Recognition of a Ruminococcus DUF3846 protein by an antibody Fv

The target was a DUF3846 domain-containing protein from Ruminococcus: MKVLIETPEDSLSLENEVIKAVSEGAEHCFPLERLEEAVVITTDMGPFYDDMGLALRMDDGTAVFILSGHRDYDPFLFQQLSKSIEIDYEAIIQASACTDNKIFRIYKRD

The starting binder was a pair of heavy and light variable domains: VH: EVQLVESGGGLVQPGGSLRLSCAASGFTIWPSISHWVRQAPGKGLEWVASISLLYGVISYADSVKGRFTISADTSKNTAYLQMNSLRAEDTAVYYCARSIPRLSGNYLDYWGQGTLVTVSS VL: DIQMTQSPSSLSASVGDRVTITCRASQSIGNGLAWYQQKPGKAPKLLIYSASKLQSGVPSRFSGSRSGTDFTLTISSLQPEDFATYYCQQGGNYRNLWVTFGQGTKVEIK

Backbone model:
Amino acid sequence: MKVLIETPEDSLSLENEVIKAVSEGAEHCFPLERLEEAVVITTDMGPFYDDMGLALRMDDGTAVFILSGHRDYDPFLFQQLSKSIEIDYEAIIQASACTDNKIFRIYKRD
Amino acid sequence: EVQLVESGGGLVQPGGSLRLSCAASGFTIWPSISHWVRQAPGKGLEWVASISLLYGVISYADSVKGRFTISADTSKNTAYLQMNSLRAEDTAVYYCARSIPRLSGNYLDYWGQGTLVTVSS
Amino acid sequence: DIQMTQSPSSLSASVGDRVTITCRASQSIGNGLAWYQQKPGKAPKLLIYSASKLQSGVPSRFSGSRSGTDFTLTISSLQPEDFATYYCQQGGNYRNLWVTFGQGTKVEIK
């Protein structure tokens, strides 16, 4: 299953250890313990526009994807997720400086 | 460094089966898109199949629908092509390739070396 | 189905020549076109993506352009290592993974 956070009506937050995603008018809830992996994907337009995104993989294969231009991207990643799990900040810094097409892993559950 | 290595090619009789593997290193496969592209001797490139685990999408060329199955195993960082009911016209070098997901298109930026499949009596 | 028609199917040229290869899409694909180079016995190599963007490590003598549904690969000054077969490719998008190659253009030494 895929959950795309694309429009202003879509949302992504971490509340009480639950990832809450609203996509196409439907609410999806994922307890944080189900998060297996998180990556940042960069493109050829650089890190300043909607050509960078955060992808989350759940233990059932469900993917949640949010573009860097969405208003919830920065709050979710830097204010919510980063306070609940140990993310690789060096990988995030490398992704932010990247002008090429790359995948940067920022979290993987043991 | 990004690397793709195909394996599983060989000689098989018409009606037989083979499974091709594409082992990826230097990146995690699940957020990328995996592609199989084949080339018959002396012929051009023919797209076969693609899988995106991130978007939950699989697509096949009409020539292989119902006979071939593309899959990926995140734990082994490997994509697969199961080929059933093989025909002589399936004889080709099979390449795996990847693309980074993009809003505007799929561009195959890394390719494996290819593995030869020969379908002959 | 999107058809990609490449022309010419082959050409002969000398080192230093300007070489132009054309690819036509049967319907609008925006800038969603790539060019590949393939030498005998080798895998294809990505040259140009998004119609005109040069892949990292590709010499600047390669360029791509678009006019409507017509796409052009240009080699400004042909080098000995450029004798190869060239393919155009439309790549769909992240939701539709349909990939279509042109039939190829063989560039031979005159």

The site lay mostly on the target's strands, where Leu4, Val39, Ile41, Ala55, Phe65 and Ile103 offered nonpolar surface. It also included the acidic Glu37 and, in loops, Glu6, Asp44 and Asp100. The heavy chain covered the strands and reached Asp44, while the light chain met Glu6 and Asp44.

All structures and binding effects were computed with a model, and none was measured. Numbering is sequential along each chain and follows no antibody scheme. Binder residues are marked heavy or light, and unmarked residues belong to the target.

The first step was heavy Y55F in CDR-H2, where the tyrosine rested against Leu4. The swap was predicted to improve binding greatly, and the variant became the working design. Phenylalanine touched both Leu4 and Phe65, although heavy Thr28 lost a hydrogen bond to Glu37. This nonpolar patch probably suited a ring with no hydroxyl to strip of water.

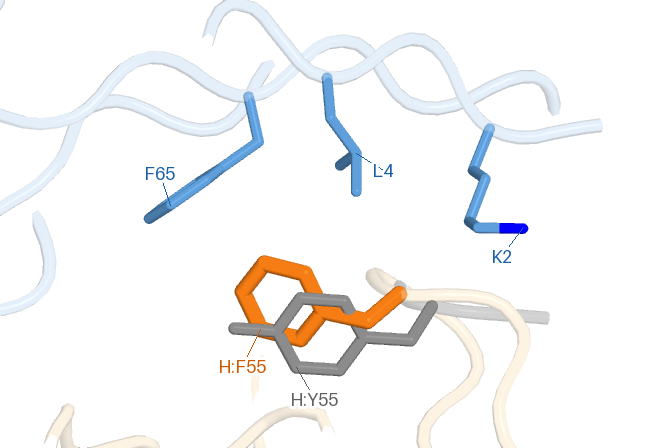
Heavy Y55F is shown with the old side chain in gray, the new in orange, and target Lys2, Leu4 and Phe65 in blue. These views use one predicted model apiece and draw its polar contacts as dashes; only those that persist from model to model count as bonds in the text.

The next step combined heavy T28P, S32A and S104T. In CDR-H1, heavy Thr28 grazed Glu37, Ile103 and Arg105, and heavy Ser32 grazed Ile103. Heavy Ser104 in CDR-H3 had no lasting contact. Predicted binding improved, and all three swaps were kept. The proline settled against Ile103, while the other two positions behaved as before. Added nonpolar contact was a plausible cause, but no swap was tested alone.

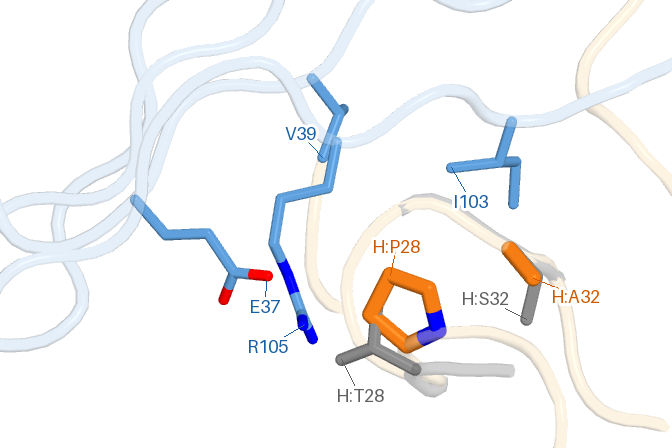
Heavy T28P and S32A are shown with target Glu37, Val39, Ile103 and Arg105.

Heavy L54F enlarged a CDR-H2 leucine that sat against Ala55 and Phe65. It was predicted to impair binding severely and was dropped. The variant could not be placed reliably on the target, so its contacts were unknown. A rigid ring may have been too bulky for the space that held leucine.

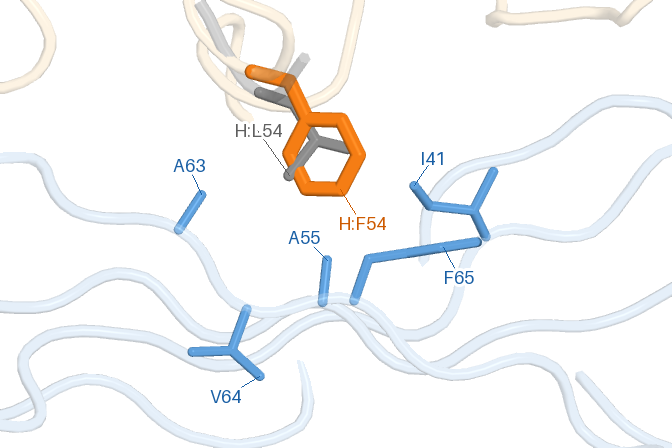
Heavy L54F is shown with target Ile41, Ala55, Ala63 and Phe65.

Heavy P28N and W30H were then tried with light Y94V. The proline lay on Ile103, and light Tyr94 hydrogen-bonded to Glu6. Heavy Trp30 hydrogen-bonded to Glu37 and spread across that residue, Val39, Ala55, Leu56 and Arg57. Together the swaps greatly impaired predicted binding, and the working design stood. No dependable bound structure emerged. Losing the broad indole surface was a likely cost, though it could not be separated from the other changes.

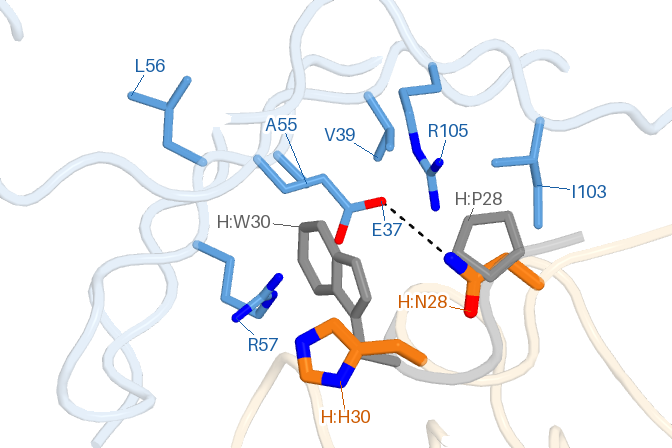
Heavy W30H and P28N are shown with target Glu37, Val39, Ala55, Leu56, Arg57 and Ile103.

Heavy F55L replaced the ring lying on Leu4 and Phe65 with a branched side chain. Binding was predicted to be impaired, so phenylalanine stayed. Leucine only brushed Lys2, Leu4 and Phe65, which suggested that nonpolar character was insufficient without the ring's reach and flat face.

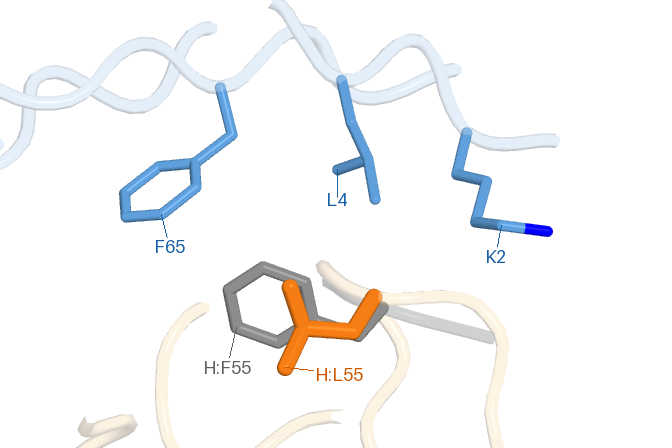
Heavy F55L is shown beside target Lys2, Leu4 and Phe65.

In CDR-H3, heavy P101V changed a proline in slight contact with Ile41 and Thr43. This swap impaired modelled binding and was set aside. Valine made fuller contact with Ile41, but the neighboring heavy Arg102 lost its hydrogen bond to Asn101. Proline's restricted backbone may have helped position the loop.

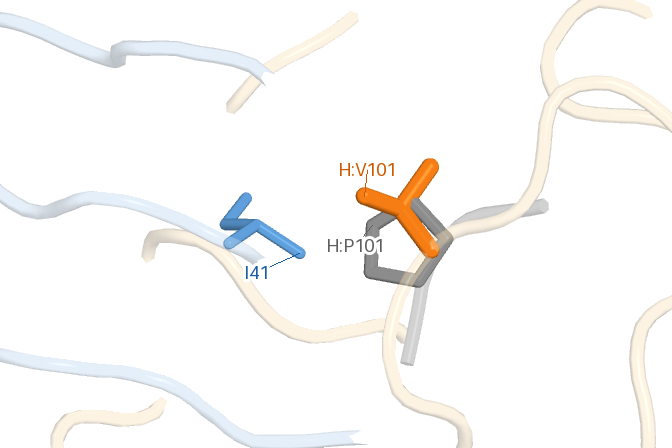
Heavy P101V is shown beside target Ile41.

Heavy R102K exchanged that arginine, which formed a salt bridge with Asp44 as well as the bond to Asn101. Predicted binding was essentially unchanged, and arginine was retained. Lysine kept the Asn101 bond and lay along Thr43, Asp44 and Asn101 without the salt bridge. Heavy Thr104 now touched and hydrogen-bonded to Asp44, perhaps making up the difference.

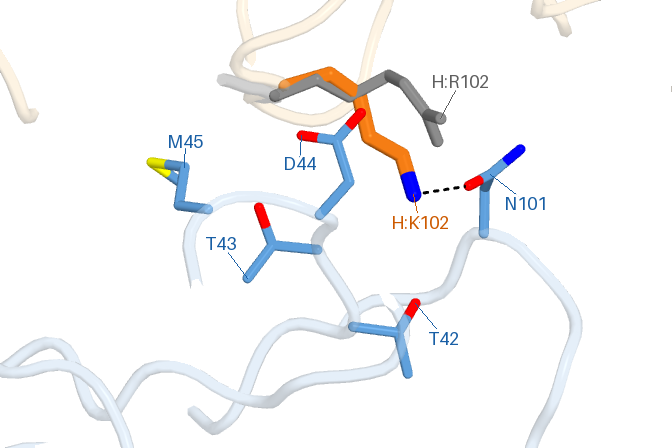
Heavy R102K is shown with target Thr43, Asp44 and Asn101.

Heavy P31A shortened a CDR-H1 residue that rested on Val39 and Ile103. The swap was predicted to improve binding and entered the working design. Alanine only skimmed Val39, Ile41 and Ile103, but the light chain gained contacts. Light Tyr49 hydrogen-bonded to Asp100, light Ser50 hydrogen-bonded to Asp44, and light Lys53 pressed against Asp44. A smaller, less constrained residue may have let the whole Fv settle differently.

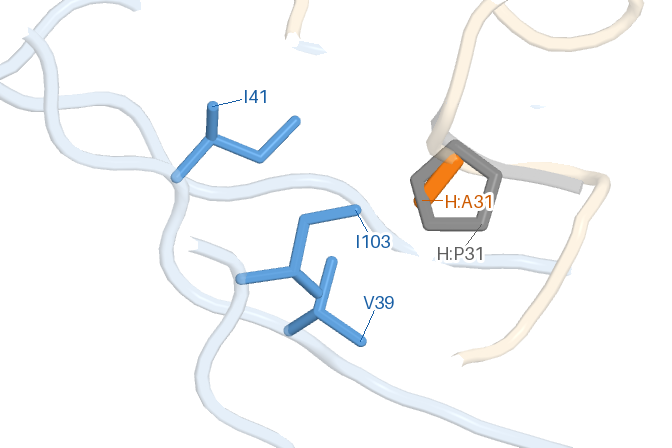
Heavy P31A is shown with target Val39, Ile41 and Ile103.

Heavy A31V, R102F and L103F came together. They replaced the new alanine, the arginine engaging Asp44 and Asn101, and a leucine that just reached Asp50. The combination was predicted to impair binding and was not kept. Valine lay against Val39, Ile41 and Ile103, heavy Phe102 against Thr43 and Met45, and heavy Phe103 against Leu67. However, the arginine's polar links vanished, as did the bond from light Ser50 to Asp44. Heavy Pro101 loosened from Ile41, and light Tyr49 switched its bond from Asp100 to Asp44. The new packing apparently failed to repay these losses, though no single swap could be blamed.

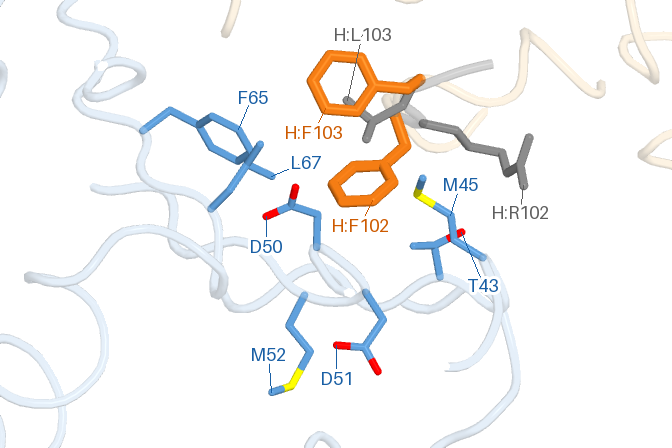
Heavy R102F and L103F are shown with target Thr43, Met45, Asp50 and Leu67.

Heavy S34T added a methyl group to a CDR-H1 serine with no persistent target contact. It made little difference to predicted binding, and serine remained. Threonine found no partner either, so the target probably had little to discriminate between them.

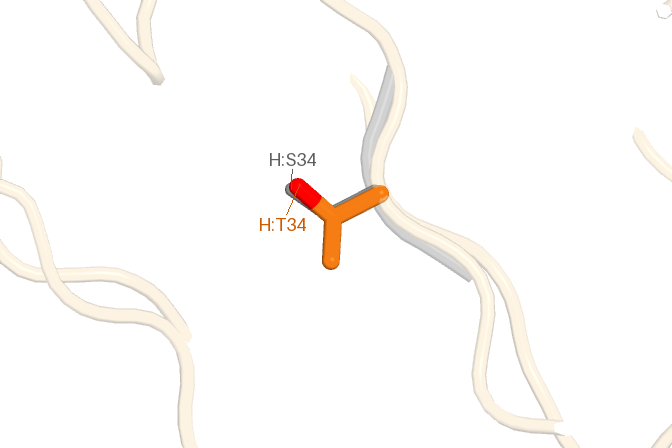
Heavy S34T is shown with no target residue near enough to draw.

Heavy F55L was tried again, now alongside heavy Ala31, with the original ring still lying on Leu4 and Phe65. Here it was predicted to impair binding sharply and was discarded. Leucine packed against Phe65 but not Leu4. The light-chain contacts gained with heavy P31A disappeared, and light Tyr49 bonded to Asp44 instead. The ring may thus have supported the placement of both chains.

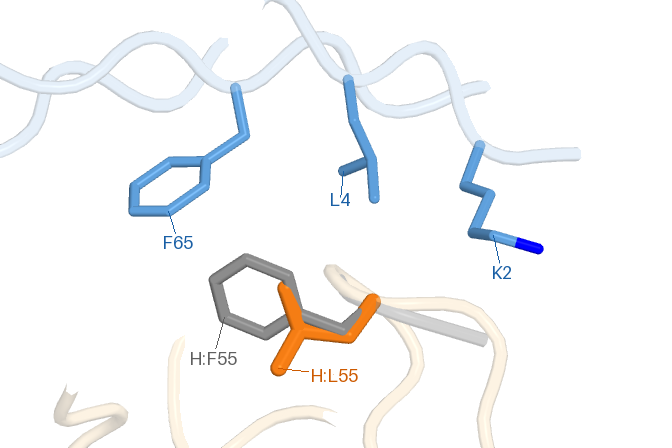
Heavy F55L is shown with target Lys2, Leu4 and Phe65.

Next door, heavy G56Y put a large side chain on a glycine that had faint contact with Lys2. Computed binding was impaired, and glycine stayed. Yet the tyrosine lay against Met1 and Lys2 and hydrogen-bonded to the backbones of Met1 and Gly61. Further hydrogen bonds joined the heavy Phe55 backbone to Lys2 and heavy Thr74 to Arg57. These contacts did not explain the result, although the loop may have needed a backbone shape most accessible to glycine.

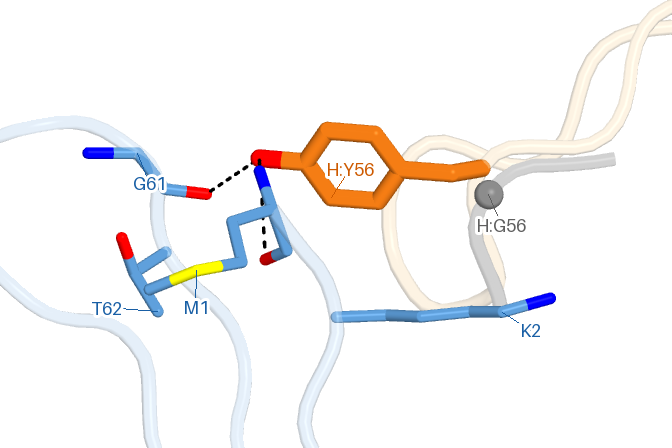
Heavy G56Y is shown with target Met1, Lys2, Gly61 and Thr62.

Another step joined heavy A31G, F55Y and Y107S. The alanine had skimmed Val39, Ile41 and Ile103, the phenylalanine had covered Leu4 and Phe65, and heavy Tyr107 in CDR-H3 had grazed Asn101. A large impairment of binding was predicted, and none was adopted. Glycine still brushed Ile41 and Ile103, while serine had no stable contact. Heavy Arg102 and Leu103 gained contacts around Asp44 and Met45, but heavy Pro101 loosened from Ile41, and light Tyr49 from Asp44 and Asp100. Heavy Tyr55 touched both Leu4 and Phe65, so any penalty there more likely arose from its hydroxyl than from its reach. The other swaps may also have contributed.

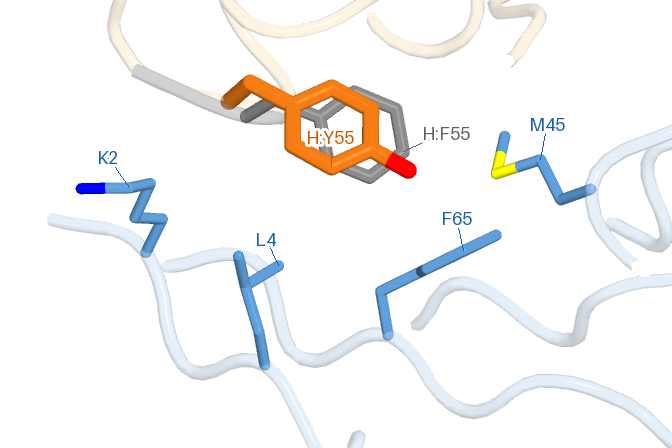
Heavy F55Y is shown with target Lys2, Leu4, Met45 and Phe65.

Heavy F55G removed the side chain that met Leu4 and Phe65. This was predicted to impair binding strongly, leaving the working design as it was. Glycine made only a glancing contact with Lys2. Heavy Leu103 reached Leu67 and light Tyr94 reached Phe65, but light-chain hydrogen bonds to Asp44 and Asp100 were lost, and light Arg95 approached the similarly charged Lys2. Emptying the position probably both removed nonpolar packing and shifted the binder.

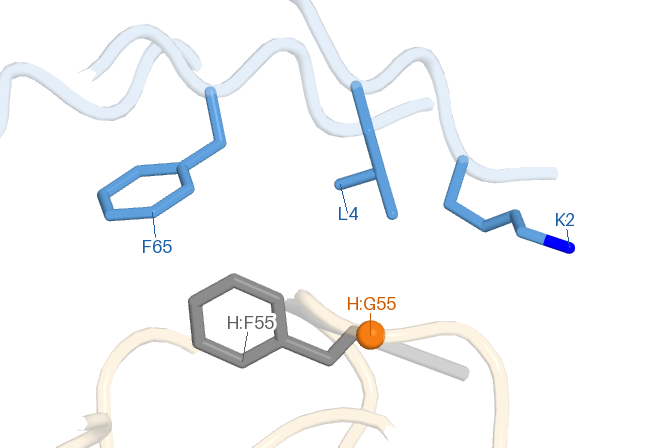
Heavy F55G is shown with target Lys2, Leu4 and Phe65.

Light Y94K placed a positive charge in CDR-L3, where tyrosine hydrogen-bonded to Glu6. Binding was predicted to stay about level, and tyrosine was kept. Lysine formed no salt bridge with Glu6 and merely brushed Phe65 and Leu67. Meanwhile, heavy Pro28 met Glu37, and the heavy Leu103 backbone bonded to Asp51. The tyrosine's hydrogen bond seemed either minor or readily offset.

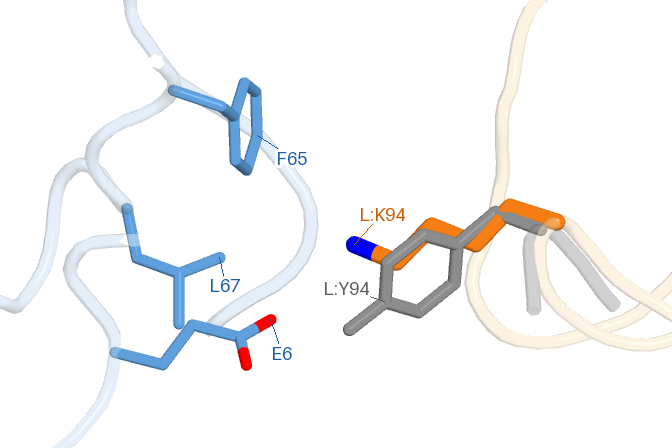
Light Y94K is shown with target Glu6, Phe65 and Leu67.

The best design overall carried heavy T28P, P31A, S32A, Y55F and S104T, which together were predicted to improve binding greatly over the start: VH: EVQLVESGGGLVQPGGSLRLSCAASGFPIWAAISHWVRQAPGKGLEWVASISLLFGVISYADSVKGRFTISADTSKNTAYLQMNSLRAEDTAVYYCARSIPRLTGNYLDYWGQGTLVTVSS VL: DIQMTQSPSSLSASVGDRVTITCRASQSIGNGLAWYQQKPGKAPKLLIYSASKLQSGVPSRFSGSRSGTDFTLTISSLQPEDFATYYCQQGGNYRNLWVTFGQGTKVEIK

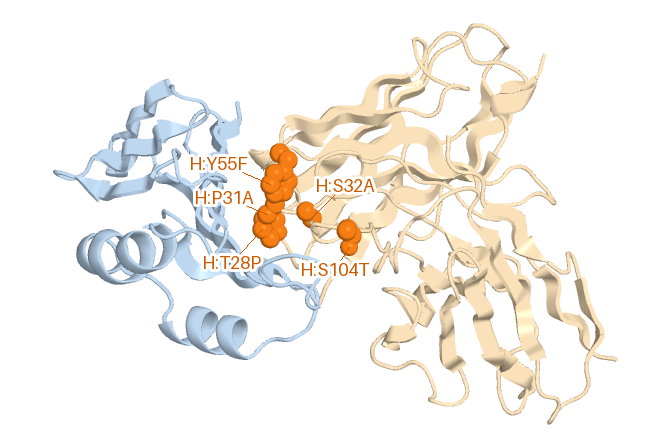
The final complex is shown with the target in pale blue, the binder in pale orange, and side chains that differ from the start as orange spheres.

For this target, the predictions favored closely fitted nonpolar side chains over the strands. The clearest preference was for phenylalanine at heavy 55, against Leu4 and Phe65. Beside it, heavy Leu54 covered Ala55 and Phe65. Heavy Trp30 spanned the surface from Glu37 to Arg57, and heavy Pro28 and Ile100 met Ile103, though none of these three was tested alone. The predictions also preferred alanine to proline at heavy 31, and supported keeping glycine at heavy 56 and proline at heavy 101.

At the acidic loops, the favored design supplied positive charges and hydrogen-bond donors. Arginine or lysine served at heavy 102 near Asp44 and Asn101. Light Tyr49, Ser50 and Lys53 engaged Asp100 and Asp44, and light Arg95 paired with Glu6. The predictions argued against tyrosine, leucine or glycine at heavy 55, against the aromatic swaps at heavy 54 and 56, and, less certainly, against trading the polar links around Asp44 for more nonpolar bulk.